# Mutating a nanobody against a bacterial BRCT domain-containing protein

The target, a bacterial BRCT domain-containing protein: MAGKTFVLSGALESMGRQEATEKIEALGGKVSGSVSKKTDFLLSGEKSGSKYTKAQELGIAIIDEDAFLALVTGGGFDL

The starting binder, a 121-residue nanobody: QVQLQESGGGVVGPGGSLRLACAFSGRGHTALVMAWFRQTPGEERDFVAAIEWASGVTSYGDFVEGRFTITRDNAKNTVNLQMNFLKPEDTADYYCAAIARDENLIIRLYWGQGTQVTVSS

Computed backbone of the complex, before any changes:
């Protein structure tokens, strides 16, 4: 995850937004509040709305919660 | 659709070795990370090992203690787990997992069916 910018969208089942942010930052990533062309990934929880649509329009990769959890468990592999 | 097929499980004595294999297939999907997890009844799945597909960078769960080695075979879209110096505590169902990106840039986690490893005296 080193050097990657994430945007969180929707509600995560397994953790809160702050915990997800802390995990991303511990692995060298950053969290931003809005989707832009500089966004590397959208982390999508349930009821993802306009951020999800924006990510699709901009060609931003979208990671679901289960994949995110597996990545952080394995030490934050680069995607 | 994505399919993960594990093989190589079985019964072995303490100190023995087994080699697990997992084949990934999925039209329109690109594997990004492949991994092994293990599970005993009533427990959550424990991380065993992972390999980043493009780079070959590996990671291992702490309990592995240098006994297991994950490798990849790009030509066959397979990963292998060489398991040495097996202990009774290693008895579990071993699941192959893949993090893969589809044609719409959605990255999801996929699981195989599992293969049983039993280490018994």
């Amino acid at each position: 995850m080193a050097g990657k910018t994430f945007v969180l969208s929707g509600a995560l089942e397994s953790m809160g937004r702050q915990e997800a942010t802390e995990k991303i930052e511990a692995l060298g990533g950053k969290v931003s509040g809005s989707v832009s062309k500089k966004t590397d990934f959208l982390l999508s929880g349930e009821k993802s709305g306009s951020k999800y649509t924006k990510a699709q329009e901009l060609g931003i990769a979208i990671i679901d919660e289960d994949a995110f959890l597996a990545l952080v468990t394995g030490g934050g592999f680069d995607l | 659709q994505v399919q993960l097929q594990e093989s190589g499980g079985g019964v072995v004595g303490p100190g023995g070795s087994l080699r697990l294999a997992c084949a990934f297939s999925g039209r329109g999907h690109t594997a990004l990370v492949m991994a092994w997890f293990r599970q005993t009844p009533g427990e959550e799945r424990d991380f065993v090992a992972a390999i980043e597909w493009a780079s070959g960078v590996t990671s291992y769960g702490d309990f592995v203690e240098g006994r297991f080695t994950i490798t990849r075979d790009n030509a066959k879209n397979t990963v292998n787990l060489q398991m040495n110096f097996l202990k009774p505590e290693d008895t579990a169902d071993y699941y192959c997992a893949a993090i893969a990106r589809d044609e719409n840039l959605i990255i999801r986690l996929y699981w195989g069916q599992g293969t049983q490893v039993t280490v018994s005296s």

The site on the target includes strand residue F41, a loop spanning G59 to D64, helical residues from D66 to G74, and the tail F77, D78 and L79. Numbering is sequential along each chain and follows no antibody scheme.

All structures and outcomes here are computed predictions, untested by experiment. Each variant is made from the baseline, the best design so far, and compared with it. Residues belong to the binder unless identified as the target's.

## Variant 1: I107L+L109I

In CDR3, I107 rests against target F41 and I63 and forms backbone hydrogen bonds with target I62 and D64. L109 touches target D66, A67 and A70. Would I107L+L109I hurt the predicted grip?

Prediction: Yes, it would weaken binding greatly, so the starting design remains the baseline. L107 keeps the same partners, but I109 loses target A70, and contacts with target G59 and L79 disappear elsewhere. Both mutations only move a branch point, suggesting that side-chain shape matters.

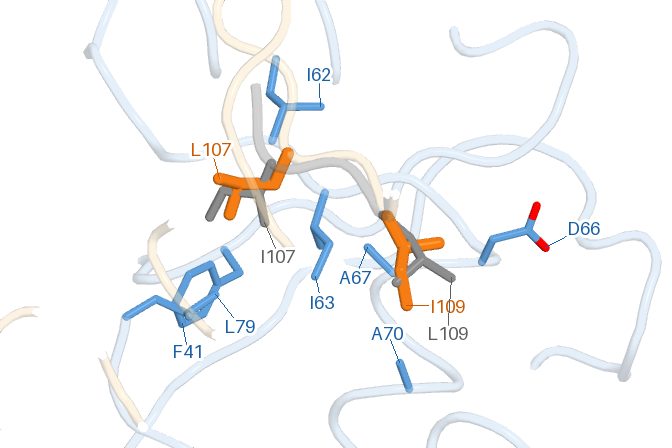
I107L+L109I, with old side chains gray, new ones orange, and target residues including F41, I63 and A70 blue. Only one of the repeated predictions is pictured each time, with dashes for its possible hydrogen bonds; the description keeps to bonds found in a majority of the models.

## Variant 2: T58L+L105Y+R108N

T58 in CDR2 grazes target F77. In CDR3, L105 touches target G59 and A61 and pairs with the backbone of target I62, while R108 meets target D64. Following T58L+L105Y+R108N, how does modelled binding compare with the baseline?

Prediction: It is worse. L58 remains marginal, Y105 loses target G59, and N108 only brushes target D64 and A67. The thinner CDR3 contact may be responsible.

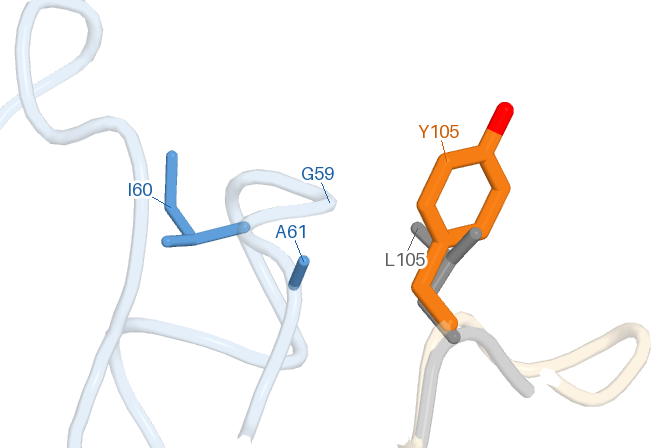
L105Y beside target G59, I60 and A61.

## Variant 3: V33Y+I99F

V33 in CDR1 lies against target F77, and I99 in CDR3 against target A70 and L71. Does V33Y+I99F show enhanced predicted affinity?

Prediction: No, it is sharply diminished. Y33 shifts to target D78 and L79, and F99 adds target A67 and F77. However, E52 loses target F77 and its hydrogen bond to target D78. The two rings may crowd the target's tail out of position.

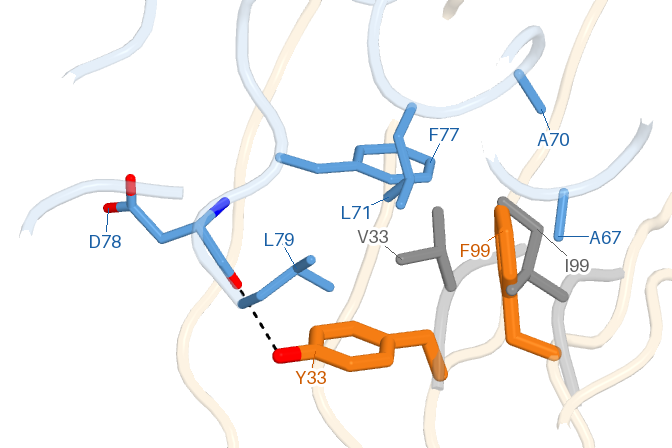
V33Y+I99F near target A70, L71, F77 and D78.

## Variant 4: S59W+I106M+R108F

S59 in CDR2 touches target F77 and hydrogen-bonds to the backbone of target G74. In CDR3, I106 meets target I62 and R108 meets target D64. True or false: S59W+I106M+R108F would boost predicted affinity.

Prediction: False; affinity goes down. M106 adds target Y52 and F108 stays on target D64. W59 keeps target F77 but loses the hydrogen bond, a possible cost of replacing a small hydroxyl with a bulky ring.

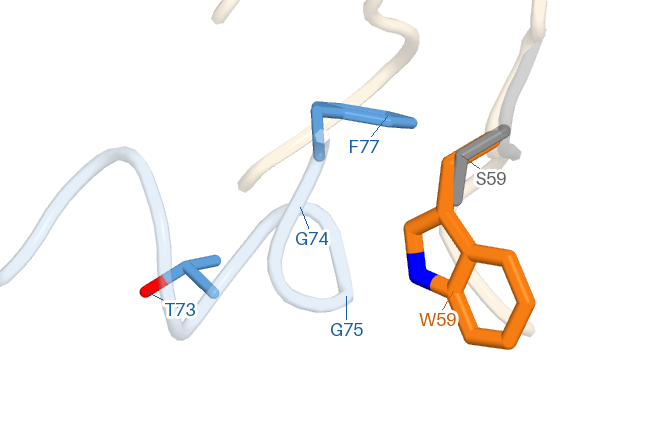
S59W beside target T73, G74 and F77.

## Variant 5: V33I+E52N+E103R

V33 touches target F77. E52 in CDR2 contacts target F77 and D78, bonding to the latter's backbone close to its negative charge. E103 in CDR3 has no steady contact. What is the expected effect of V33I+E52N+E103R?

Prediction: Binding is enhanced, and this becomes the baseline. I33 adds target L79, N52 keeps the backbone bond, and R103 finds no stable partner. A neutral amide plausibly relieves repulsion from target D78, though no mutation is isolated.

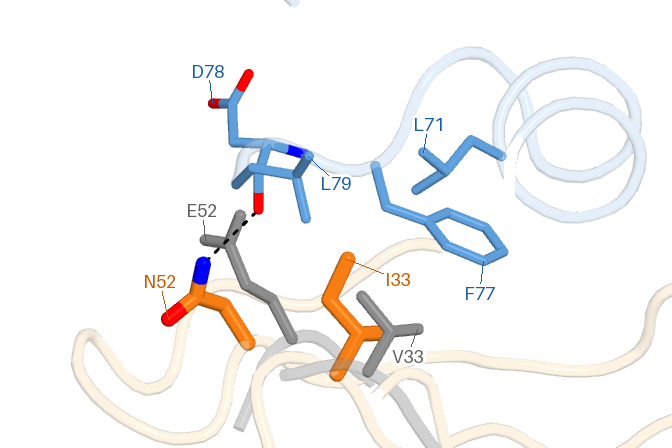
V33I+E52N near target F77, D78 and L79.

## Variant 6: I99L+I106L+I107L

I99 now touches target L71, I106 meets target I62, and I107 sits on target F41 and I63. Would I99L+I106L+I107L hurt the modelled grip?

Prediction: Yes, severely. L99 and L106 keep their partners, but L107 trades target F41 for A61 and loses its backbone bond to target D64. I107L also appears in variant 1, which suggests that this position prefers isoleucine, whose branching near the backbone favors an extended strand.

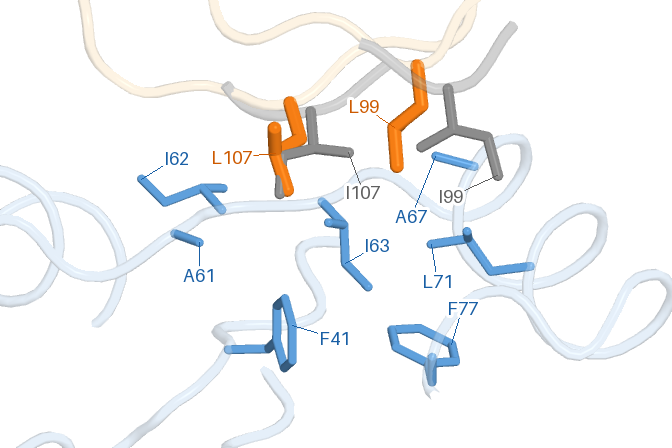
I99L+I107L among target F41, I62, I63 and L71.

## Variant 7: I106M+L109Y

I106 leans on target I62, and L109 on target D66, A67 and A70. Following I106M+L109Y, how does predicted binding compare?

Prediction: It is far worse than the baseline. M106 adds target Y52 and Y109 keeps the same neighbors, so the contacts do not explain the drop. Tyrosine may be too bulky against the helix.

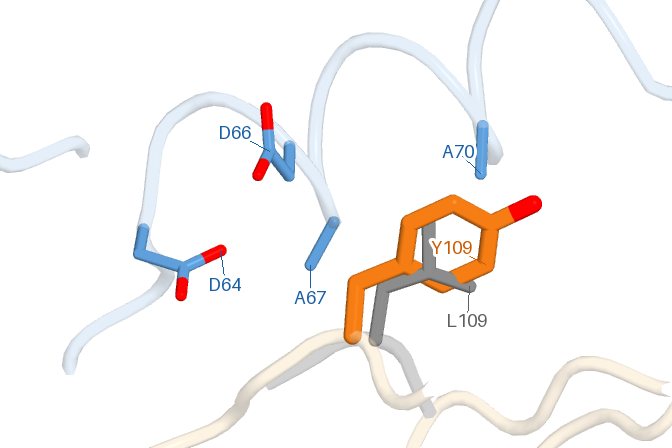
L109Y against target D66, A67 and A70.

## Variant 8: N52G+L105I

N52 bonds to the backbone of target D78, while L105 touches target G59 and pairs with target I62. Does N52G+L105I enhance computed affinity?

Prediction: No, it diminishes it. I105 adds target I60 and A61, but I106 slips off target I62, and G52 merely grazes target F77. Losing the amide's hydrogen bond is a likely contributor.

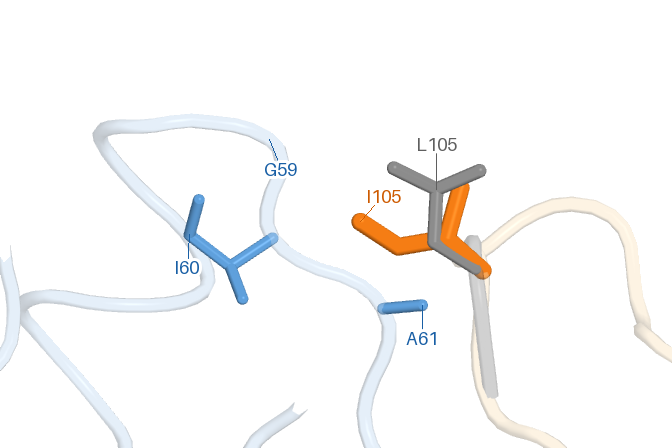
L105I beside target G59, I60 and A61.

## Variant 9: H29F+N52R+R103E

N52 holds the backbone of target D78, whereas H29 in CDR1 and R103 lack steady contacts. True or false: H29F+N52R+R103E would raise predicted affinity.

Prediction: False; it falls. F29 and E103 stay unengaged. R52 bonds to the backbone of target D78 and L79, and salt bridges join R52 to target D78 and R108 to target D64. Yet S59 and L105 lose their hydrogen bonds, so accommodating the long arginine may disturb the wider fit.

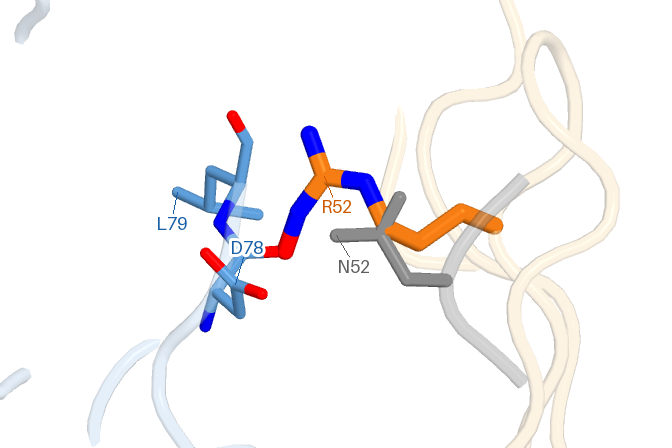
N52R beside target D78 and L79.

## Variant 10: N52D+I99M+L105W

N52 bonds to target D78, I99 touches target L71, and L105 touches target G59. What effect is expected from N52D+I99M+L105W?

Prediction: Binding is greatly diminished. M99 adds target A67, but D52 has no lasting contact and W105 keeps only its backbone bond. Aspartate cannot donate asparagine's hydrogen bond and may be repelled by target D78, though the other mutations could share the blame.

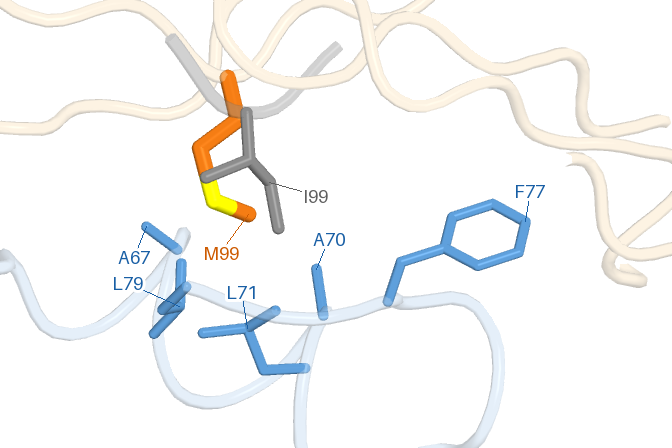
I99M among target A67, A70, L71 and F77.

## Variant 11: A50F+L105G+L109R

A50 in CDR2 touches target F77, L105 meets target G59, and L109 covers target D66, A67 and A70. Would A50F+L105G+L109R loosen the predicted grip?

Prediction: Yes, by a wide margin. F50 adds target G74 and R109 forms a salt bridge with target D66, while G105 loses target G59. Extra bulk and a more flexible CDR3 may outweigh the new charge pair.

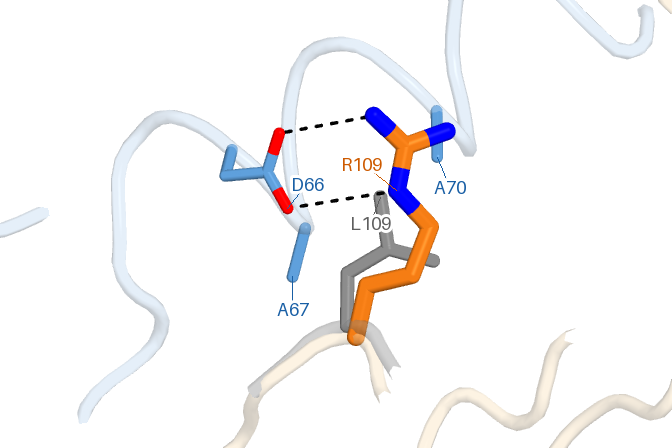
L109R against target D66, A67 and A70.

## Variant 12: I99R+L109M

I99 rests on target L71, and L109 on target D66, A67 and A70. Following I99R+L109M, how does modelled binding compare?

Prediction: It is far worse. The model cannot place the binder confidently, so no contacts can be read. Putting a charge against a hydrophobic patch is one possible cause.

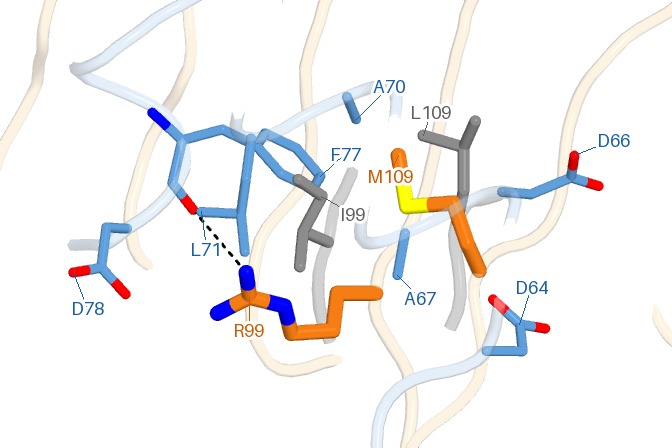
I99R+L109M with target D66, A70, L71 and F77.

## Variant 13: I99L+I107D+R108K

I99 touches target L71, I107 covers target F41 and I63, and R108 meets target D64. Does I99L+I107D+R108K show enhanced predicted affinity?

Prediction: No, it is much diminished. L99 and K108 make only glancing contacts, and D107 loses target F41 and the backbone bond to target D64. A short, charged side chain probably suits this hydrophobic spot poorly.

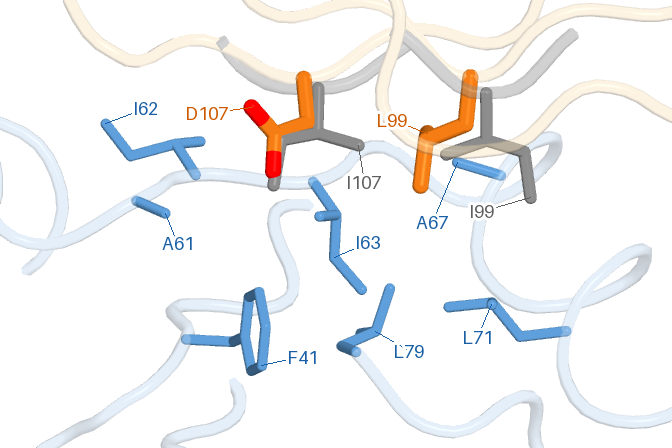
I99L+I107D among target F41, I62, I63 and L71.

## Variant 14: N52R+R103E

N52 bonds to the backbone of target D78, and R103 has no regular partner. True or false: N52R+R103E would boost computed affinity.

Prediction: False; it drops steeply. R52 bonds to the backbone of target D78 and L79 without the salt bridge it makes in variant 9, and E103 stays unengaged. Variant 9 differs only by H29F and falls less, so F29 may help indirectly. The contacts leave the loss itself unexplained.

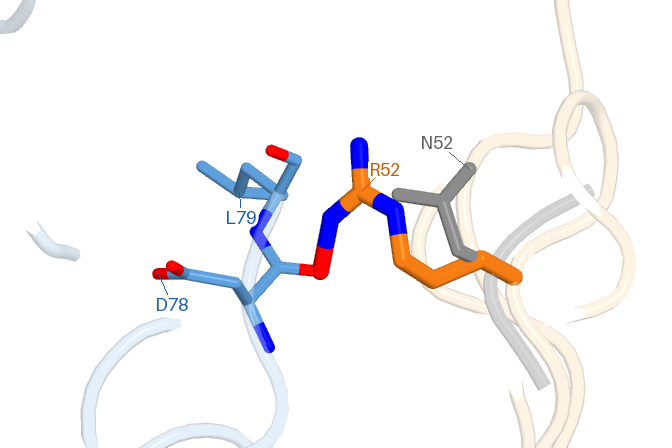
N52R next to target D78 and L79.

## Variant 15: V57S+R101I

Neither V57 in CDR2 nor R101 in CDR3 touches the target consistently. What is the expected effect of V57S+R101I?

Prediction: Binding stays about level, and the baseline is kept. S57 remains free and I101 only skims target A61, so both positions appear peripheral.

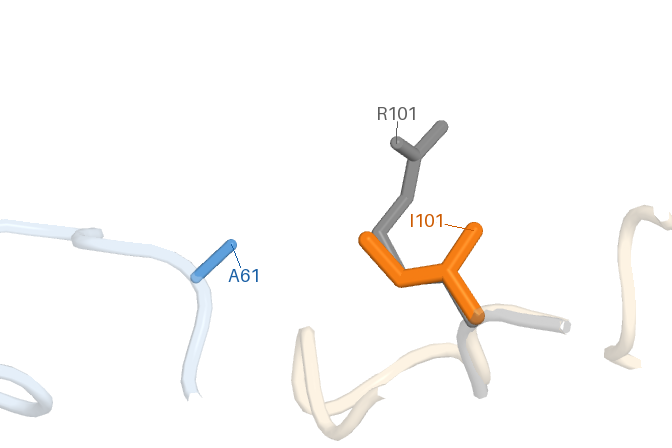
R101I near target A61.

## Variant 16: I99L+R101I+L109V

I99 touches target L71, R101 has no steady partner, and L109 lies on target D66, A67 and A70. Would I99L+R101I+L109V hurt the predicted grip?

Prediction: No, it would improve it, and this becomes the baseline. V109 keeps the helix contacts, while L99 and I101 touch the target only lightly. Framework F37 gains target T73, although L32 loses target L79 and S59 loses its hydrogen bond. The smaller valine may let the binder settle closer, but its contribution is not isolated.

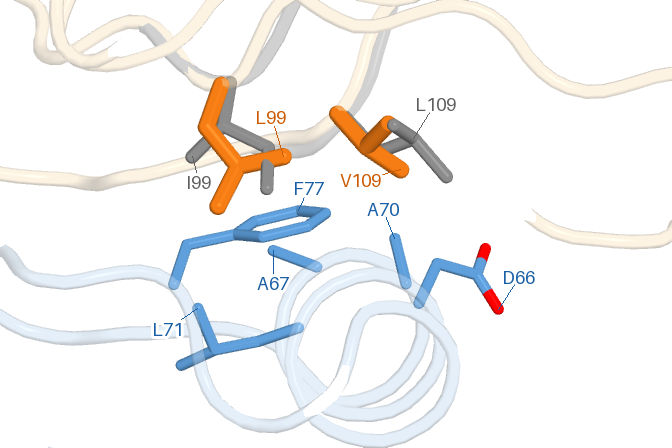
I99L+L109V along target D66, A67, A70 and L71.

## Variant 17: I33V+W53T

I33 touches target F77 and L79, while W53 in CDR2 has no stable contact. Following I33V+W53T, how does predicted binding compare?

Prediction: It is better, and both mutations are carried forward. V33 keeps the same partners, T53 stays unengaged, and L99 gains target L79. Trimming bulk may give the target's tail room, though the contacts explain little.

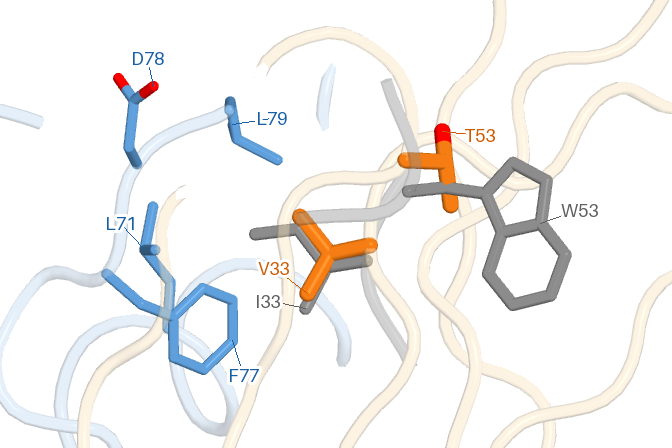
I33V+W53T near target F77, D78 and L79.

## Variant 18: N52Q+I106L

N52 now hydrogen-bonds to both the backbone and side chain of target D78, and I106 brushes target Y52 and I62. Does N52Q+I106L enhance modelled affinity?

Prediction: No, it diminishes it. L106 settles on target I62, while Q52 touches target D78 and L79 but makes neither hydrogen bond. Glutamine's extra carbon probably carries the amide out of position.

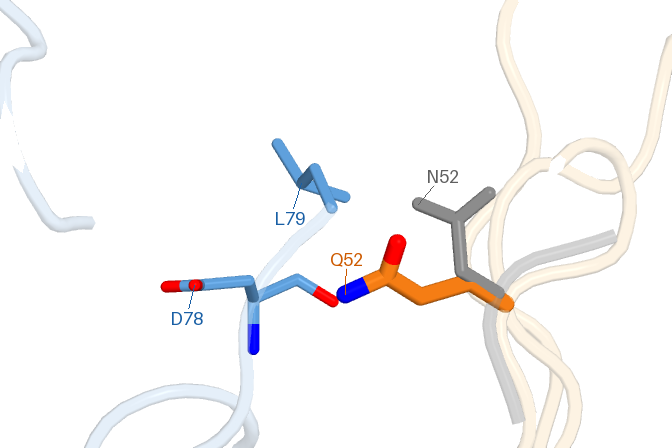
N52Q beside target D78 and L79.

## The resulting design

The best design is variant 17: QVQLQESGGGVVGPGGSLRLACAFSGRGHTALVMAWFRQTPGEERDFVAAINTASGVTSYGDFVEGRFTITRDNAKNTVNLQMNFLKPEDTADYYCAALAIDRNLIIRVYWGQGTQVTVSS

It carries E52N+W53T+I99L+R101I+E103R+L109V, with position 33 back at valine. It is predicted to bind far better than the start, and its interface is modelled with confidence.

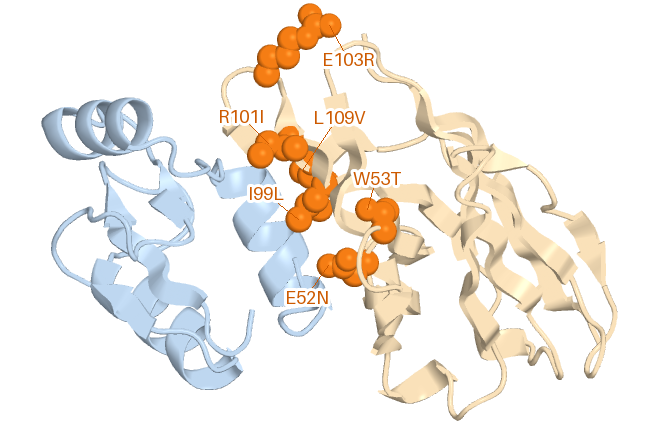
The final complex, with the target pale blue, the binder pale orange, and side chains that differ from the start as orange spheres.

## What this target wants from a binder

Because the mutations come in groups, preferences at single positions are inferences. The predictions favor a CDR3 whose backbone pairs with target I62 and D64, with leucine at 105 against target G59 and isoleucine at 107 on target F41 and I63. At 109, they favor a compact valine against target D66, A67 and A70.

Around target F77 and L79, the predictions favor modest aliphatic side chains: V33, A50 and L99. Framework F37 and F47 extend this hydrophobic surface over target A70, T73, G74 and F77. At 52, they favor asparagine, short and neutral, hydrogen-bonded to target D78.

They argue against replacing L105 or I107, putting rings or charges at 99 or 109, and using glycine, an acid or a longer side chain at 52. Extra contacts, even salt bridges, often accompany weaker predicted binding, so preserving the backbone pairing and a close fit appears to matter more.